Mutational analysis of a minibinder designed against a CinA family protein

An arginine projecting from a helix, beside an exposed β-strand, marked the binding site on the target, a CinA family protein from Actinomycetes. All structures and binding outcomes described here were computational predictions, and none was measured.

Target sequence: MTSAAQVVERLRARGLTIGTAESLTGGRVVAALVDVPGASAVVRGAVVAYATDIKRTVLGVDAALLDGHGPVHPDVARQMAAGARRVLAVDVGVATTGIAGPTSPDGQPVGTVHIGIATADGIRTLSLRLDGDREQIRAECVRRALDAVAEVL

Starting sequence of the 67-residue binder: MIIVRVYDEDGKPKEYDLDDELPDGIDVSGYEDIVEQMIELIENYPDSEEKVWYNTKGNIIVRIIRR

This is the structural model for those sequences.
């Protein structure tokens, strides 16, 4: 069973909903969830906050944080996940932000990725340094986000 | 090397090096299961640099760091 299938099944069994706040993954986390038959019972939607200002205006990420540290930061992932819970009215918010390459706009290494997972109990973040090209980094971020969600359910 | 940094109510950190000390018996204010899970996950994934747990108020409770 894939992590996406595990997530959908565990959410359904517990009567919980999920939504995503995605940057570098471009909507592929929610797409992977939607691929699972029965996903409509638990997946409410996603915000693809690809531009930095959308993280603030739609997801409520703190402006001073974005101005001072940019959009690729663990606390940005935390706030994006919390924002997804609020905006999408879901029990579980999942956020992704990072640098897929091939170049880095801010000098952080390519492969820098932060995943946030917000639930009623609190929020956890996971910071990764992923190897590979742009597609490999984006694909691995999707896998790692889904694995991390399955582990909290 | 994996460091566990636990924050008290005043935000003051206390560090434990998992190579030198086990977190057994460390009071993380009821987050023991979550912290144990987070440690296991970071140990099993070499590309994981950090995991952080925040309470519902947004305060950092535990940070687990690979150095």
């Amino acid at each position: 069973m894939t992590s996406a299938a595990q997530v959908v099944e565990r959410l359904r069994a517990r009567g919980l909903t999920i939504g995503t706040a995605e940057s570098l993954t471009g909507g592929r986390v929610v797409a992977a969830l939607v691929d699972v038959p029965g996903a409509s019972a638990v997946v409410r939607g996603a915000v693809v906050a690809y531009a930095t200002d959308i993280k603030r205006t739609v997801l409520g990420v703190d402006a001073a944080l974005l101005d001072g540290h940019g959009p690729v930061h663990p606390d940005v992932a935390r706030q994006m996940a919390a924002g997804a819970r609020r905006v999408l009215a879901v029990d579980v918010g999942v956020a992704t932000t990072g640098i897929a390459g091939p170049t880095s706009p801010d000098g952080q290494p390519v492969g820098t990725v932060h995943i946030g997972i917000a639930t009623a109990d609190g929020i956890r973040t996971l910071s990764l340094r992923l190897d590979g090209d742009r597609e490999q980094i984006r694909a691995e971020c999707v896998r790692r986000a889904l694995d991390a969600v399955a582990e909290v359910l | 090397m994996i460091i566990v940094r636990v924050y008290d109510e005043d935000g003051k950190p206390k560090e434990y090096d998992l190579d030198d000390e086990l977190p057994d018996g460390i009071d993380v204010s009821g987050y023991e299961d979550i912290v144990e899970q987070m440690i296991e996950l970071i140990e099993n994934y070499p590309d994981s640099e950090e995991k952080v747990w925040y309470n519902t108020k947004g305060n950092i409770i535990v940070r687990i760091i690979r150095r």

That arginine, target R144, met a binder loop in which Y45 lay against it, D47 formed a salt bridge and S48 made a hydrogen bond. The binder's third strand paired with the target backbone at I123, T125 and S127, while its first helix faced target R124 and E151. Each variant carried binder mutations made on the working design, the best design up to that point, and was compared with it.

The variant with L to A at position 41 and E to A at position 50 looked like a large step backward in the prediction. L41 had rested against target E151, and E50 had paired with target S127 through the backbone. The variant could not be placed reliably on the target, so its contacts offered no explanation.

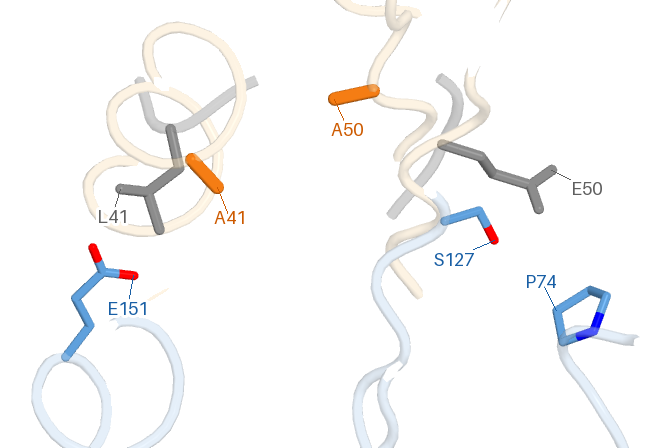
E to A at position 50 and L to A at position 41, overlaid on the earlier pose, with old side chains gray, new ones orange and target P74, S127 and E151 blue. Only one of the repeated predictions is pictured each time, with dashes for its possible hydrogen bonds; a bond that most other predictions lack is treated as absent in the text.

L to D at position 41 with N to D at position 55 was a probable large improvement, and became the working design. The helix now presented a carboxylate near the like charge of target E151, while position 55 still only grazed target G122. Binder D47 gained contact with target L130, which may have helped, but the contacts at the mutated positions did not explain the gain.

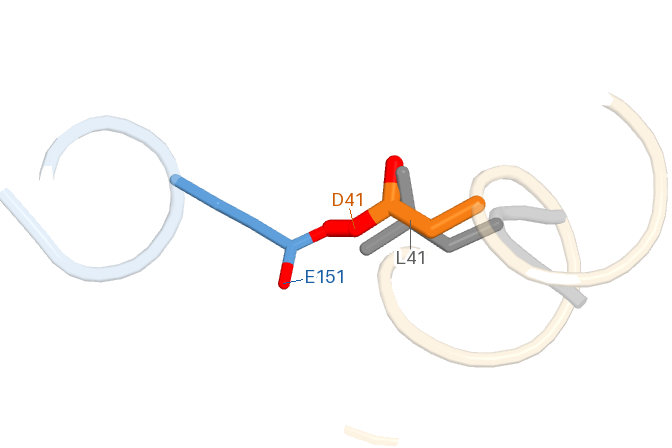
L to D at position 41, beside target E151.

Swapping M to L at position 38 and D to E at position 47 gave a weaker predicted binder. Position 38 remained at the fringe of target R124. E47 kept the aspartate's contacts, including the backbone bond to target R129 and the salt bridge to R144. The longer side chain may have fitted the loop less well, although no lost contact showed this.

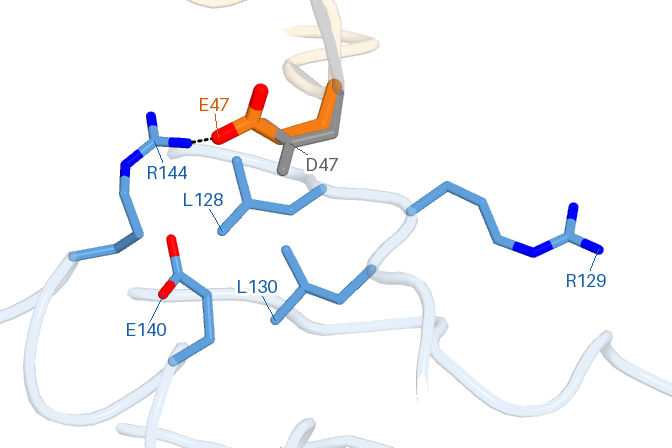
D to E at position 47, with target L128, R129, L130, E140 and R144.

With Y to H at position 54 and G to L at position 58, predicted affinity came out far behind the working design. Y54 had lain against target R78, I123 and T125, and G58 had just reached R78. No dependable binding mode emerged. Either the smaller, more polar ring or the replacement of a flexible loop glycine could have been responsible.

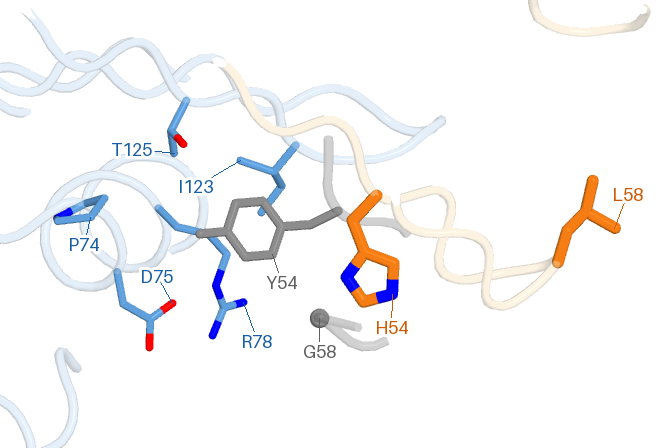
Y to H at position 54 and G to L at position 58, overlaid on the earlier pose near target R78, I123 and T125.

The variant with D to R at position 41 and E to H at position 49 looked like a step backward when modelled. R41 replaced a like-charge pairing with salt bridges to target D147 and E151. However, H49 leaned on target S127 and L128 instead of R129, and binder D47 lost contact with target L130. These losses may have outweighed the improved charge pairing.

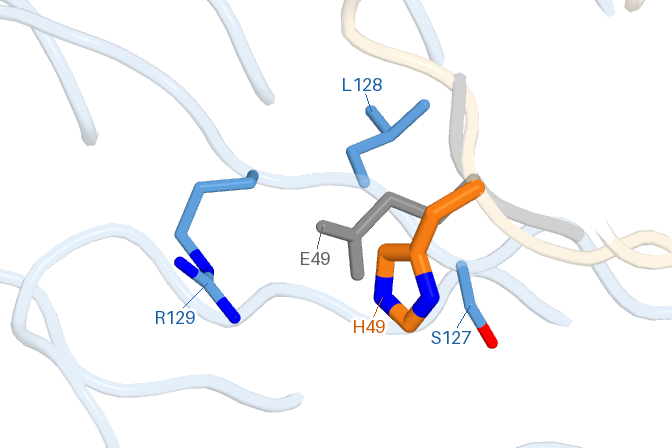
E to H at position 49, with target S127, L128 and R129.

Q to N at position 37 with Y to G at position 54 was a probable severe impairment. N37 lost the glutamine's marginal contact with target R124 and E151. G54 kept the backbone bond to target I123 but gave up the ring's packing against R78, I123 and T125. Binder D47 and T56 also lost contact with target L130 and D121, respectively. Backbone pairing alone seemed insufficient at position 54.

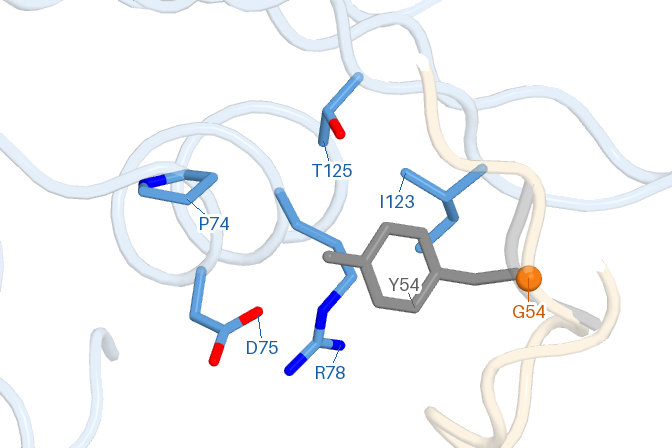
Y to G at position 54, with target R78, I123 and T125.

Introducing Y to I at position 45 and D to Y at position 47 left a much weaker predicted binder. Y47 lay against target L128, L130 and R144 and hydrogen-bonded to E140 and R144. Yet the salt bridge to R144 disappeared, binder S48 lost its hydrogen bond to that arginine, and I45 scarcely reached it. The added packing apparently could not replace the original arrangement around its positive charge.

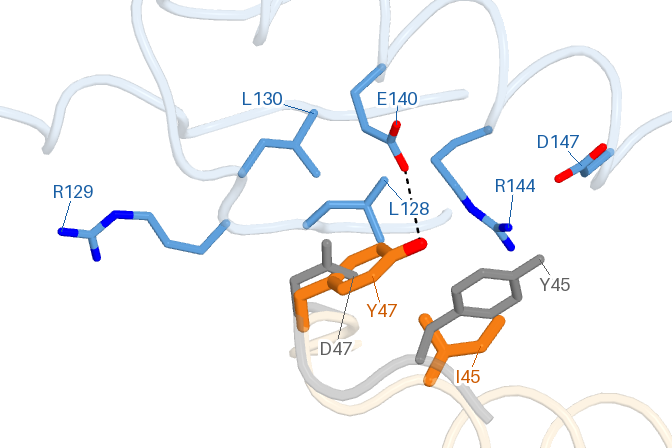
D to Y at position 47 and Y to I at position 45, with target L128, L130, E140 and R144.

For D to Q at position 47 with V to L at position 52, computed affinity came out behind the working design. Neutral Q47 exchanged the salt bridge to target R144 for a hydrogen bond to target D131, while L52 preserved backbone pairing with target T125. Binder D41 now formed a salt bridge to R144, seemingly without making up the difference.

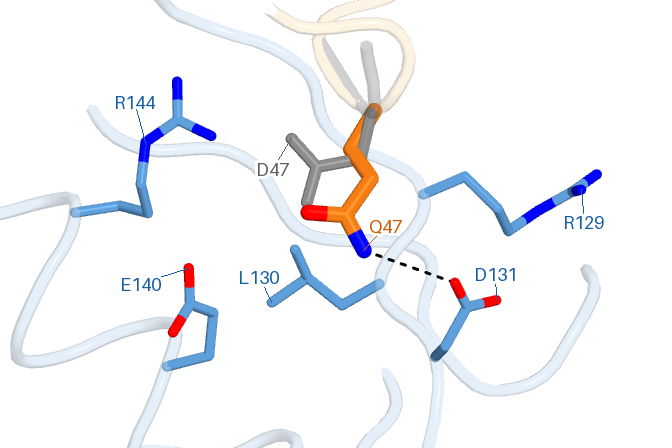
D to Q at position 47, with target R129, L130, D131 and R144.

The variant with D to H at position 41 and W to N at position 53 looked like a major setback in the calculation. W53 had spread across target D121, G122, I123 and R124, a surface too broad for asparagine to cover. Loss of the indole was a plausible cause, but the variant's placement was uncertain and an effect of H41 could not be excluded.

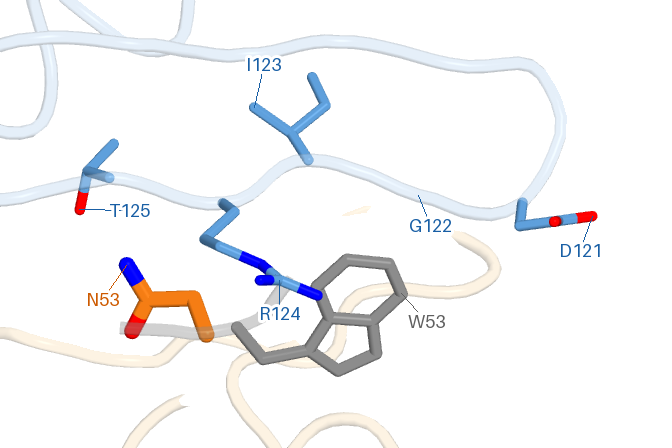
W to N at position 53, overlaid on the earlier pose beside target residues D121 to T125.

K to F at position 51 with Y to R at position 54 was a probable wash. F51 stayed against target L126, shedding both the lysine's salt bridge to E151 and its repulsive approach to R124. R54 lost packing with target I123 and T125, but gained a salt bridge to D75 and remained against R78 despite their like charges. Gains and losses may have cancelled, and neither mutation was kept.

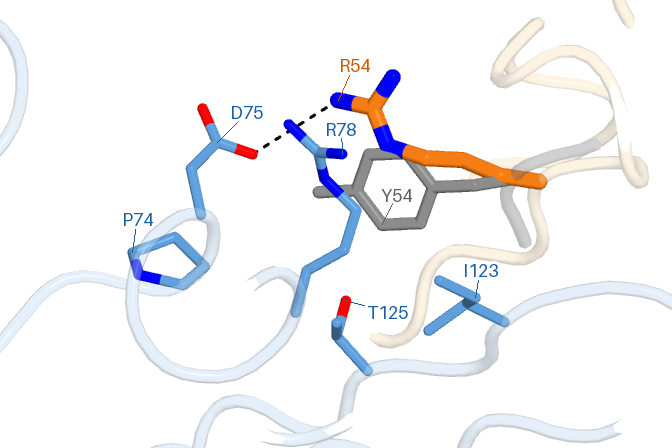
Y to R at position 54, with target D75, R78, I123 and T125.

Swapping K to A at position 51 and I to V at position 65 produced a stronger predicted binder, which became the working design. A51 only brushed target T125 and L126, and position 65 made no consistent target contact before or after. Removing a positive charge near target R124 may have been worth more than the lysine's packing and its salt bridge to E151, although V65 could have acted through the binder's own fold.

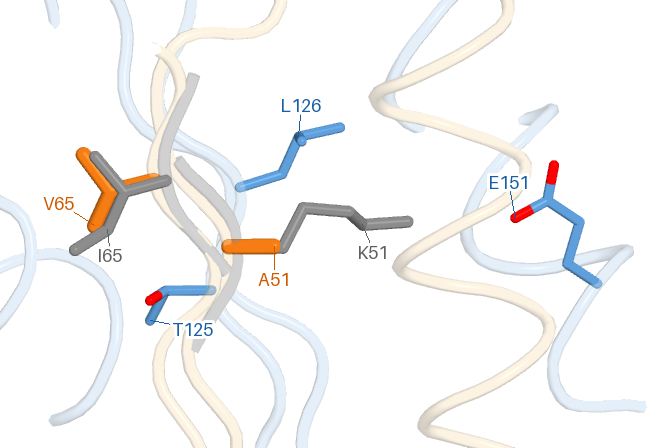
K to A at position 51 and I to V at position 65, with target T125, L126 and E151.

With I to N at position 34 and E to L at position 50, predicted affinity fell far behind the working design. L50 kept the backbone bond to target S127, but the binder shifted. Its Y31 met target L126, its Q37 hydrogen-bonded to target R144, and N34 just reached that arginine. Meanwhile, binder M38 and Y45 lost their packing against target R124 and R144, respectively. Because I34 had made no consistent target contact, a polar replacement may have disturbed the seating of the binder's helix.

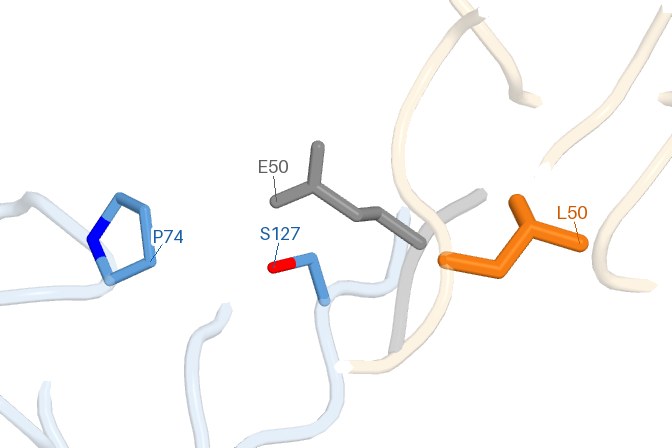
E to L at position 50, with target P74 and S127.

The variant with Q to E at position 37 and V to A at position 52 looked like an improvement in the prediction, and became the working design. E37 gave up a hydrogen bond to the backbone of target E151 and placed a like charge near it. A52 retained backbone pairing with target T125. Neither observation explained the gain.

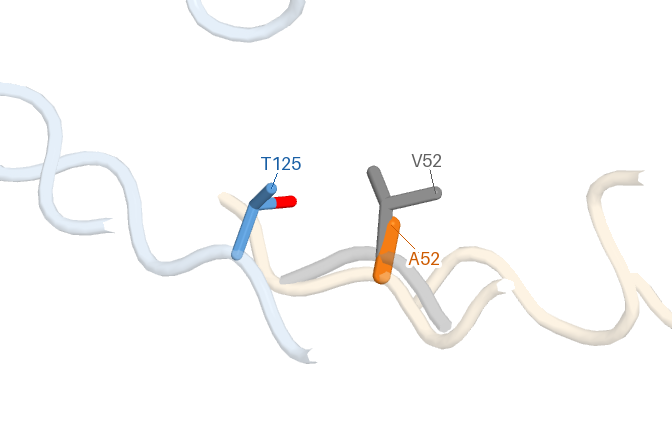
V to A at position 52, beside target T125.

E to R at position 37 with A to E at position 52 was probably neutral, and was not carried forward. R37 lay against target E151 and hydrogen-bonded to its backbone. E52 added hydrogen bonding to target T125 but approached the like charge of D75. Binder I34 reached target V152 and binder E49 formed a salt bridge to target R129, while Y54 lost its packing against target I123. The new contacts brought no net predicted benefit.

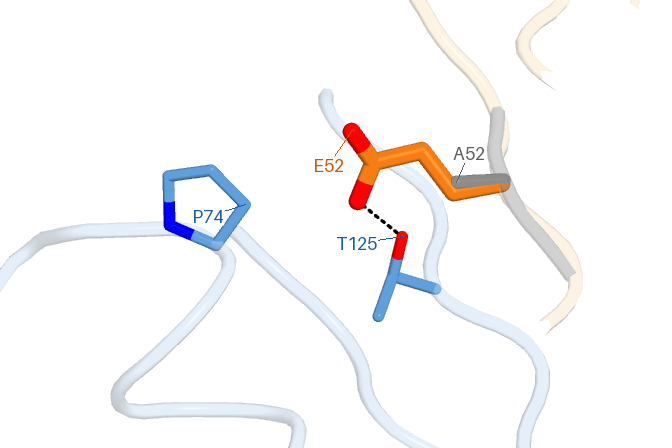
A to E at position 52, with target P74 and T125.

Introducing E to D at position 37 and Y to K at position 54 gave a far weaker predicted binder. D37 hardly reached target R124 and E151, and binder E49 gained a salt bridge to target R129. K54 formed a salt bridge to target D75 but lost the ring's packing against I123 and T125. Arginine had made the same exchange in a variant that came out even, so this loss alone did not explain the result, and the accompanying mutations may have mattered.

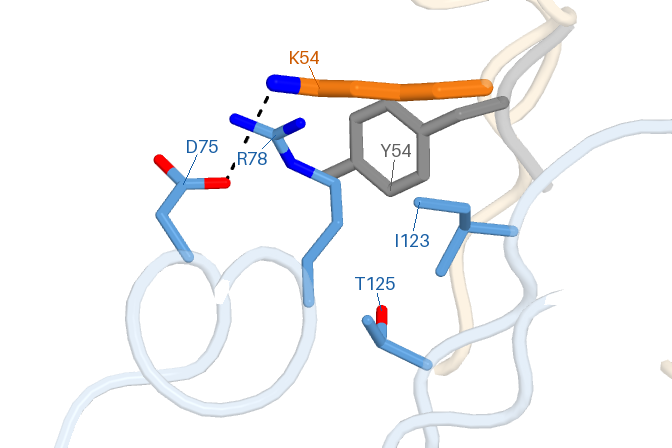
Y to K at position 54, with target D75, R78, I123 and T125.

For Y to F at position 31 with E to I at position 49, computed affinity came out even with the working design, which was retained. Position 31 still only skimmed target D121, and binder I34 gained contact with target V152. I49 kept its backbone bond to target S127 while its side chain moved from R129 to S127 and L128. Histidine had moved similarly in a variant that fared worse, suggesting that this move was not decisive by itself.

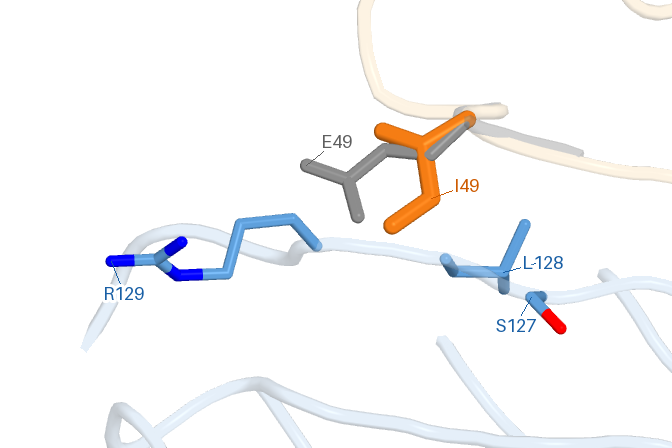
E to I at position 49, with target S127, L128 and R129.

The best design overall combined Q to E at position 37, L to D at position 41, K to A at position 51, V to A at position 52, N to D at position 55 and I to V at position 65. It was predicted to bind far better than the starting design, with a confidently modelled interface.

Final sequence: MIIVRVYDEDGKPKEYDLDDELPDGIDVSGYEDIVEEMIEDIENYPDSEEAAWYDTKGNIIVRIVRR

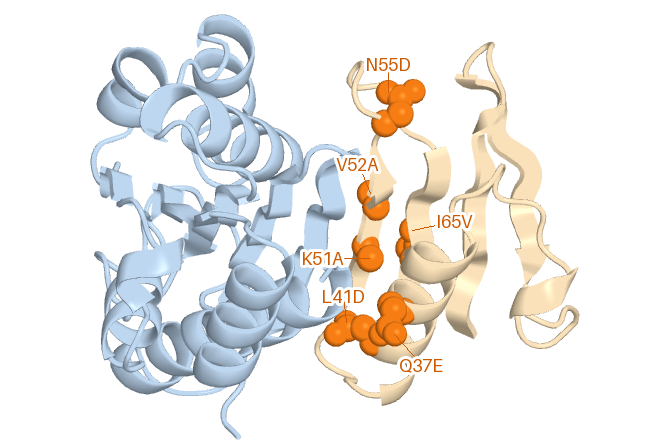
The final complex, with the target pale blue, the binder pale orange and side chains that differ from the start shown as orange spheres.

The predictions favored a binder that paired its backbone with the target strand from I123 to R129 and was anchored at both ends. At one end, a short acidic side chain at position 47, an aromatic ring at 45 and a small hydroxyl at 48 surrounded target R144. Every variant replacing D47 fared worse. At the other end, the large aromatic residues W53 and Y54 covered target D121 to T125 and R78. Between these anchors, the predictions favored alanine at positions 51 and 52 and tolerated isoleucine at 49.

Because mutations came in pairs, these preferences remained inferences. The predictions disfavored variants that shrank the aromatic anchors, replaced E50 with a nonpolar residue or made I34 polar. They also gave little reason to choose residues by charge pairing alone, since the best design placed acidic residues at positions 37 and 41 near target E151, and variants with arginine at either position did no better.